# Designing a minibinder for an RND efflux transporter subunit

A tryptophan on a β-strand is the most distinctive residue of this site, which also offers a leucine, an isoleucine and several charged side chains. The target is the membrane fusion protein (MFP) subunit of an RND-family efflux transporter from Prosthecochloris, possibly just one domain of it. The binder is a helical protein of 66 residues. Every structure and binding outcome here is computed, not measured.

Target sequence: MTYRMLVILMPLMLAVGGCHSGGPEPERVDRELVTVEVQRLVEAVAATDPNGRAMVGVPSDAVFMKGQLEGVQVSGTDNVVAVRWIRTGRRYGDIVEVLSGLEAGEKVIAPYDAAVREGYKVIVKQ

Starting binder: QSKEQEEYVNEVIEQIKTSDMSEASFESLVELGRDYISDEEDYRNFVMTTTSYFIESKELRKKLQQ

This is the structural model for those sequences.
């Protein structure tokens, strides 16, 4: 059994144990979703750094700090925001290398927007 | 290496205690721990310890909301 299975089972056991919080009636996931406009929704790109190494990059203004943790606001396929914790590498102009925590093709909010909370839906400001 | 690992573990625990962390955010921190913790036994202990803190924090915050 892998550590990923333990982590997954742990949160699942919490959700199952609190079936009123995740059950069919007490919380309908169709309650009003907060929708916010963000300046940009930027896809993390696979690139090559100046030394020829493969890298994943995001706009440097997408990265925020909380304590010593570095994070980005990701938007999933359902346009719902989640915080993703990452490890950054070198900065190449307006792009910062993501060493881990994010894959190419994932979308991040840029710039970081403190008014945007996890669970909000996002649309790009036109 | 060992100092970087210890600092990461402590920071994760601190964030669990001081913020209302979502399950997705917590899972992200656990997965990122693979970068800081190369020893498999240390990683397993990290996951078990932080998961215990996360559950306790969620239960406490739920009680304080009542």
């Amino acid at each position: 059994m892998t550590y990923r299975m333990l982590v997954i089972l742990m949160p699942l056991m919490l959700a199952v144990g609190g079936c009123h919080s995740g059950g069919p009636e007490p919380e309908r996931v169709d309650r009003e979703l907060v929708t916010v406009e963000v300046q940009r929704l930027v896809e993390a790109v696979a690139a090559t750094d100046p030394n020829g190494r493969a890298m994943v990059g995001v706009p440097s203004d997408a990265v925020f700090m909380k304590g010593q943790l570095e994070g980005v606001q990701v938007s999933g396929t359902d346009n719902v925001v989640a915080v993703r914790w990452i490890r950054t590498g070198r900065r190449y102009g307006d792009i910062v290398e993501v060493l881990s925590g994010l894959e190419a093709g994932e979308k991040v909010i840029a710039p970081y927007d403190a008014a945007v909370r996890e669970g909000y839906k996002v649309i790009v400001k036109q | 290496q060992s100092k970087e690992q210890e600092e990461y573990v402590n920071e994760v625990i601190e964030q669990i205690k001081t913020s209302d962390m979502s399950e997705a955010s917590f899972e992200s921190l656990v997965e990122l721990g693979r970068d800081y913790i190369s020893d498999e036994e240390d990683y397993r202990n990290f996951v078990m310890t932080t998961t215990s803190y996360f559950i306790e924090s969620k239960e406490l915050r739920k009680k304080l909301q009542q």

Residues below belong to the binder unless marked as the target's. In the starting model, helix 1 runs past target Lys66, Gln68 and Leu69, and Ser22, in the following loop, hydrogen-bonds to target Glu118. Helix 2 lies along target Arg84 to Arg87, including Trp85, and reaches target Ser100.

## 1. Candidate Q15W/E31R

If Q15W/E31R is made, does binding to the target suffer?

Result: Yes, predicted binding suffers, and the starting design stays.

Gln15, in helix 1, rests against target Lys66 and Leu69. Tryptophan keeps these contacts and also reaches target Trp85. The pose shifts, and the Ser22 backbone gains a hydrogen bond to target Glu118. Position 31, in helix 2, has no lasting contact before or after. The added contacts do not explain the decline.

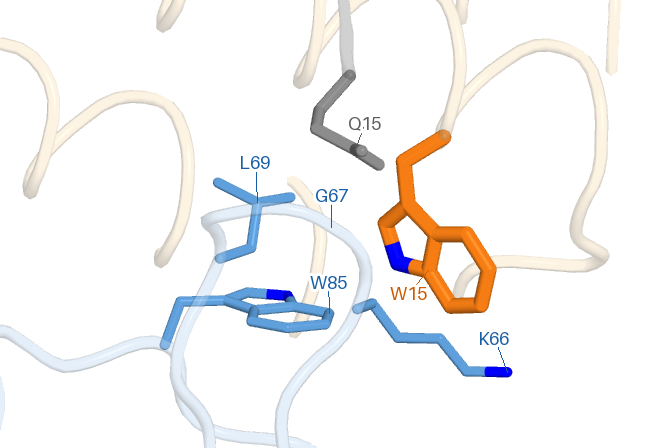
Q15W beside target Lys66, Leu69 and Trp85, with the old side chain gray, the new one orange and target residues blue. The close-ups each come from a single predicted structure, whose polar contacts are dashed; a bond that most other predictions lack is treated as absent in the text.

## 2. Candidate E11Y/R44N

In what direction, if any, does E11Y/R44N move binding?

Result: Sharply downward in the prediction, with no reliable pose.

Glu11, in helix 1, hydrogen-bonds to the backbone of target Gln68 and lies against that residue and target Leu69. Arg44, in helix 3, has no steady contact. A bulky tyrosine may fit poorly beside the target's loop, though either change could be responsible.

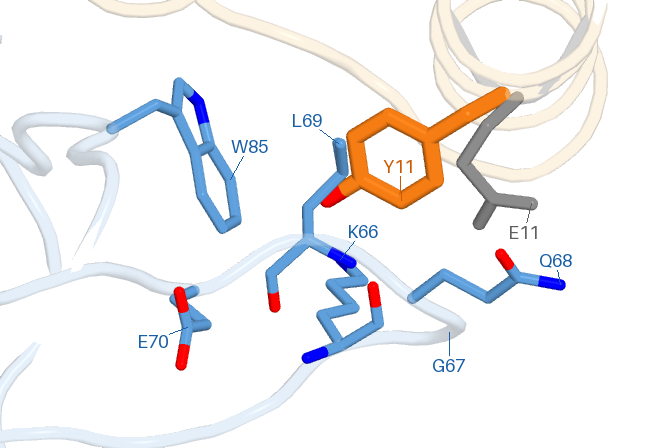
E11Y laid onto the earlier pose, near target Gln68 and Leu69.

## 3. Candidate E41G/R44E

Does E41G/R44E make this a weaker binder?

Result: Not weaker; it is predicted to be about equivalent and is not kept.

Neither helix 3 position starts with a steady contact, and Gly41 makes none. Glu44 now touches target Tyr3, and Glu11 adds contact with target Gly67, without evident benefit. Arg44 appears replaceable, which casts more suspicion on Tyr11 in candidate 2.

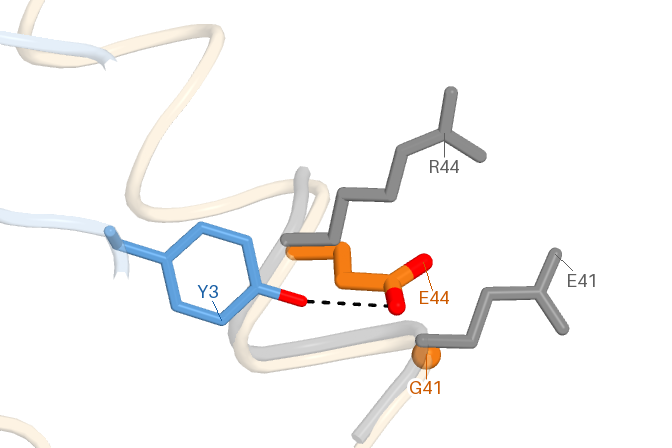
R44E and E41G, shown with target Tyr3.

## 4. Candidate S25D/E40S

How does S25D/E40S affect the bound state?

Result: The modelled bound state is strongly destabilised, leaving no trustworthy pose.

Ser25, early in helix 2, hydrogen-bonds to target Trp85, while Glu40, in helix 3, has no lasting contact. Aspartate cannot donate a hydrogen bond as serine can, and it would bring negative charge near target Glu118. That is a plausible cause, though untested alone.

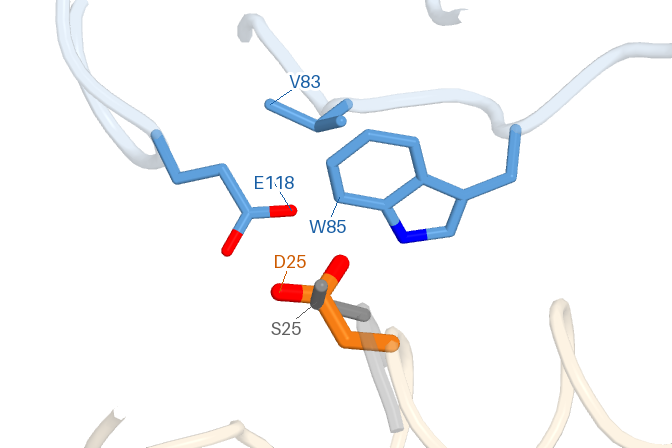
S25D near target Val83, Trp85 and Glu118.

## 5. Candidate R34K/E59F

Can R34K/E59F out-bind the best design so far?

Result: No, the prediction is roughly a tie, and neither change is kept.

Arg34, in helix 2, only grazes target Tyr3. Lysine keeps the positive charge but has no steady contact, and position 59, in helix 3, has none as either residue. The pose shifts, but these peripheral changes seem to matter little.

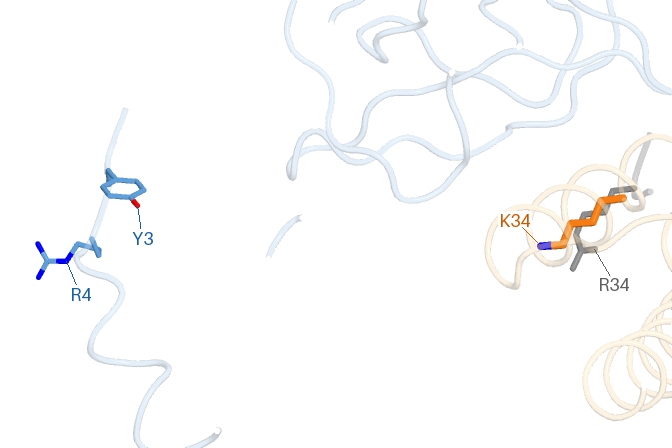
R34K near target Tyr3 and Arg4.

## 6. Candidate E11I/E31K

With E11I/E31K, does the binder hold the target more firmly?

Result: Yes, more firmly in the prediction. This becomes the best design so far.

Ile11 still lies against target Gln68 and Leu69 but cannot make glutamate's hydrogen bond. Lys31, like Glu31, has no steady contact. As the pose shifts, the Ser22 backbone gains a hydrogen bond to target Glu118, Glu4 loses its salt bridge to target Arg87, and Tyr8 loses its packing against target Leu69. These mixed effects do not show which change helps.

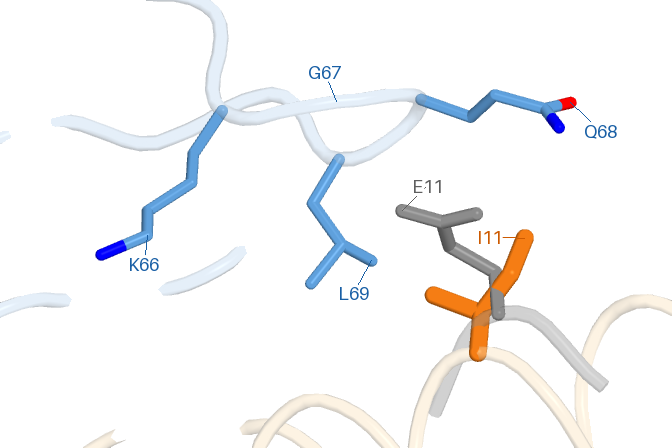
E11I beside target Lys66, Gly67, Gln68 and Leu69.

## 7. Candidate E14K/E23K

If E14K/E23K is added, does binding suffer?

Result: No, predicted binding holds about steady. The best design so far remains candidate 6.

Positions 14, in helix 1, and 23, in helix 2, make no lasting contact with either charge, which may be why the reversals are tolerated. The pose moves and the Ser22 backbone loses its hydrogen bond to target Glu118, at little apparent cost.

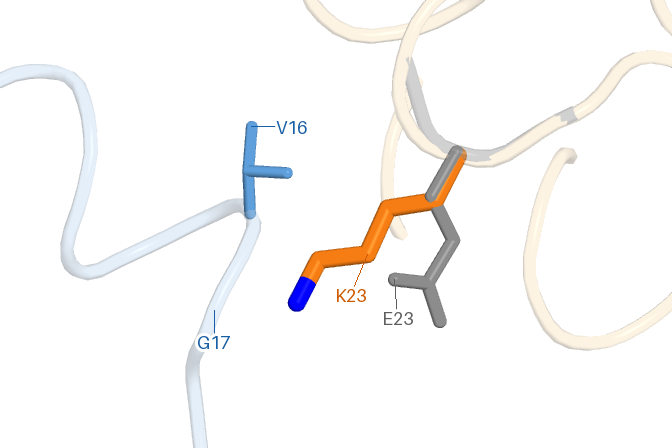
E23K near target Val16 and Gly17, with the old binder laid onto the new pose.

## 8. Candidate L32E/D35H

Which way, if at all, does L32E/D35H move binding?

Result: Steeply downward in the prediction, and no dependable pose emerges.

Both positions are in helix 2. Leu32 nestles against target Trp85, Ile86 and Ser100. In the best design so far, Asp35 forms a salt bridge with target Arg87 and a hydrogen bond with target Ser100. Glu32 would put a charge on a largely hydrophobic patch, and His35 would remove the arginine's negative partner. Either could account for the loss.

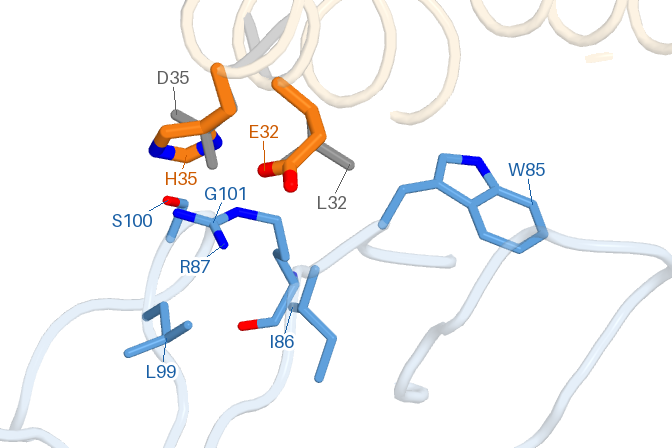
L32E and D35H laid onto the earlier pose, near target Trp85, Ile86, Arg87 and Ser100.

## 9. Candidate Y8F/S19G

Does Y8F/S19G give a weaker binder?

Result: Yes, a much weaker one, as predicted.

Position 8, in helix 1, only brushes target Leu69, with or without its hydroxyl. Ser19, in the loop, has a faint contact with target Lys66 that glycine lacks, and the pose shifts. Such small contact differences do not explain the drop. Glycine may loosen the loop carrying Ser22, but that is conjecture.

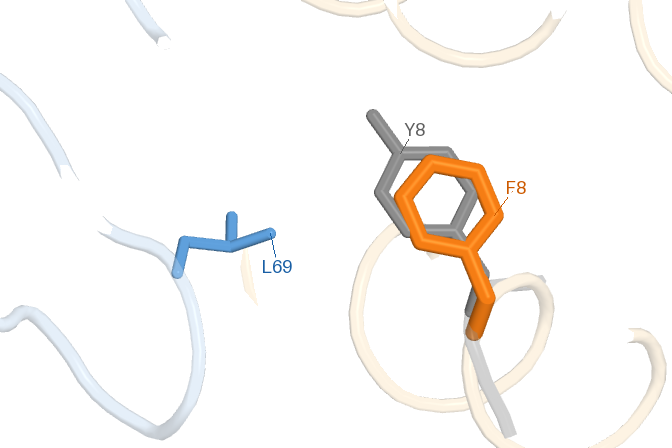
Y8F beside target Leu69, with the old binder laid onto the new pose.

## 10. Candidate L29R

What is the impact of L29R on the bound state?

Result: The computed bound state is greatly destabilised, and the binder cannot be placed with confidence.

Leu29, in helix 2, sits against target Leu69 and Trp85. This change stands alone, so the loss belongs to position 29. Arginine probably forces a long, charged side chain into a hydrophobic spot that suits leucine.

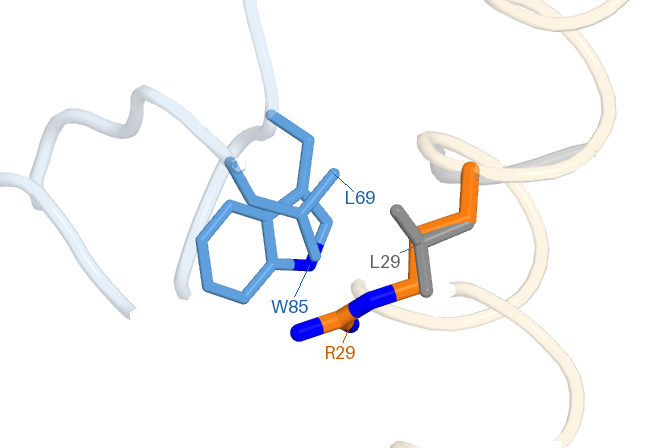
L29R laid onto the earlier pose, beside target Leu69 and Trp85.

## 11. Candidate S22H/K58Y

Can S22H/K58Y out-bind the best design so far?

Result: No, it is predicted to fall far short.

Ser22 hydrogen-bonds to target Glu118 through both backbone and side chain, whereas histidine merely leans against it. The pose shifts, and Ser25 trades its hydrogen bond to target Trp85 for one to target Glu118. Position 58, in helix 3, has no steady contact either way, so the disturbed hydrogen bonds are the likelier cause.

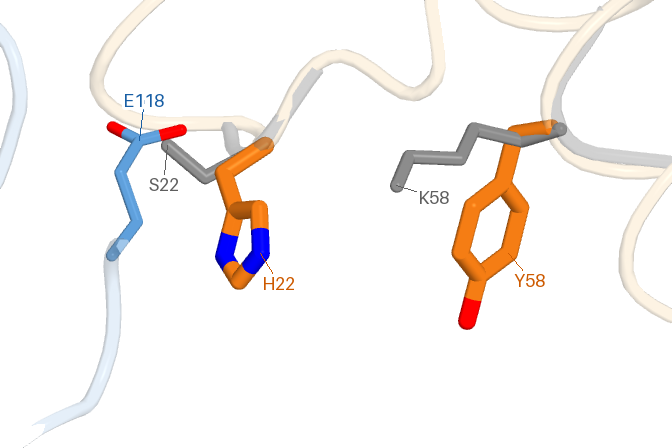
S22H and K58Y, shown with target Glu118 and the old binder laid onto the new pose.

## 12. Candidate Q15D/D35E

Given Q15D/D35E, does the binder grip more firmly?

Result: No, far less firmly in the prediction, with no convincing pose.

Aspartate is shorter than Gln15 and may lose the packing against target Lys66 and Leu69. Glutamate keeps the charge of Asp35, but its extra carbon may spoil the geometry with target Arg87 and Ser100. Side-chain length could matter at either position.

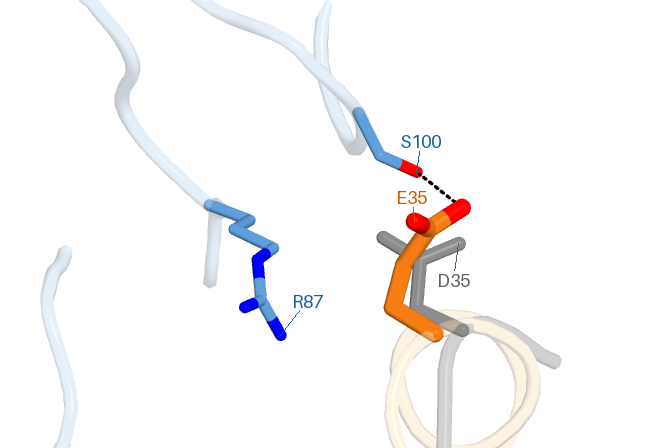
D35E near target Arg87 and Ser100.

## 13. Candidate T18A/L29P

If T18A/L29P is made, does binding suffer?

Result: Yes, predicted binding suffers badly, and the pose is left uncertain.

Thr18, in helix 1, has no lasting contact. Proline at 29 removes leucine's reach toward target Leu69 and Trp85 and, lacking a backbone NH, probably distorts helix 2. Alongside candidate 10, this suggests position 29 needs a helix-friendly hydrophobic residue.

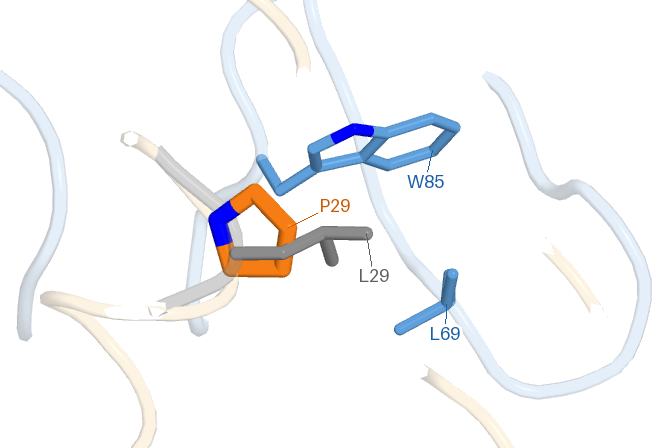
L29P laid onto the earlier pose, beside target Leu69 and Trp85.

## 14. Candidate E6V/Q15E

In what direction, if any, does E6V/Q15E move binding?

Result: Upward in the prediction. Both changes join E11I/E31K in the best design so far.

Glu15 keeps glutamine's packing against target Lys66 and Leu69 and adds a salt bridge to that lysine as the pose shifts. It offers the charge of candidate 12's aspartate with glutamine's reach. Position 6, in helix 1, has no steady contact before or after, so the salt bridge is the likelier source of the gain, though Val6 may contribute.

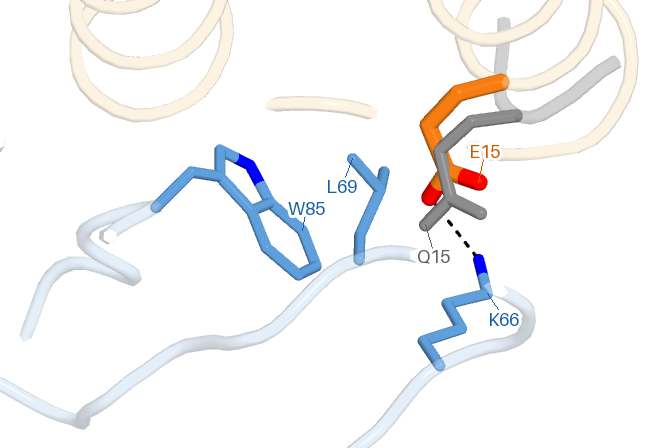
Q15E beside target Lys66, Leu69 and Trp85.

## 15. Candidate I11E

Does I11E make this a weaker binder?

Result: Not weaker; it is predicted to be stronger and becomes the best design so far.

Restoring Glu11 recovers the hydrogen bond to the backbone of target Gln68 and keeps the packing there and against target Leu69. The pose shifts, Tyr8 settles back against target Leu69, and Glu15 reaches target Trp85. In this background, glutamate is favored over isoleucine. Candidate 6 may therefore owe its gain to Lys31, although that change is never tested alone.

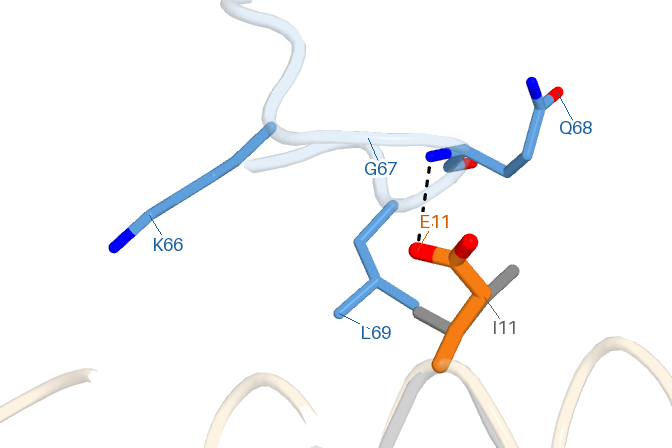
I11E near target Gln68 and Leu69, with the old binder laid onto the new pose.

## 16. Candidate S22A/R34E

How does S22A/R34E affect the bound state?

Result: The modelled bound state is severely destabilised, with no reliable pose, and neither change is kept.

Alanine lacks the hydroxyl that Ser22 offers target Glu118. Arg34 has no steady contact here, though reversing its charge could have indirect effects. Together with candidate 11, this points toward the serine's hydrogen bonding.

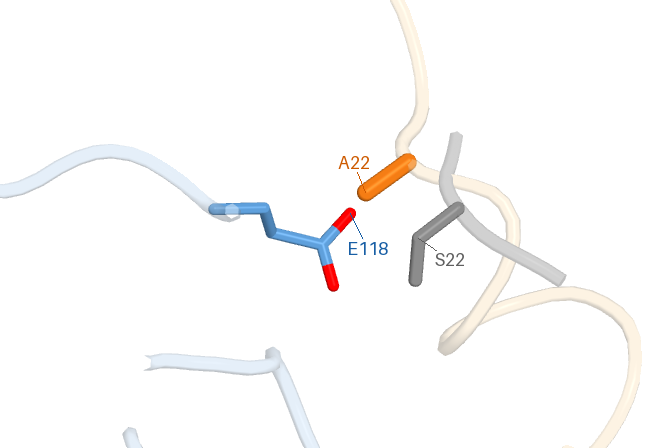
S22A laid onto the earlier pose, beside target Glu118.

## The best design overall

Candidate 15 is the best design, differing from the start by E6V/Q15E/E31K. It is predicted to bind far better, and its interface is modelled with confidence.

Final binder: QSKEQVEYVNEVIEEIKTSDMSEASFESLVKLGRDYISDEEDYRNFVMTTTSYFIESKELRKKLQQ

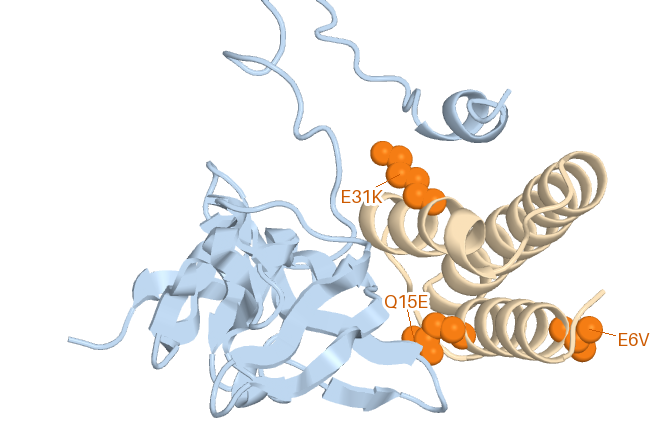
The whole final complex, with the target pale blue, the binder pale orange and side chains that differ from the start as orange spheres.

## What this target wants from a binder

The predictions favor a hydrophobic centre on helix 2, with Leu29 against target Leu69 and Trp85, and Leu32 against target Trp85, Ile86 and Ser100. Tyr8 and Tyr36 flank it, touching target Leu69 and Arg87 respectively.

Around this centre they favor acidic side chains of suitable length: Glu11 for the backbone of target Gln68, Glu15 for target Lys66, and Asp35 for target Arg87 and Ser100. Small hydroxyl-bearing residues complete the interface, with Ser22 bonding to target Glu118, Ser25 to target Trp85, and Ser28 to that tryptophan's backbone.

The clearest thing to avoid is arginine at 29. Paired changes also argue, less directly, against proline at 29, negative charge at 25 or 32, aromatic bulk at 11 or 15, aspartate at 15, replacing Ser22 or Asp35, and the Y8F/S19G combination. Extra contacts alone do not ensure better predicted binding; the predictions appear to favor a match in size and chemistry.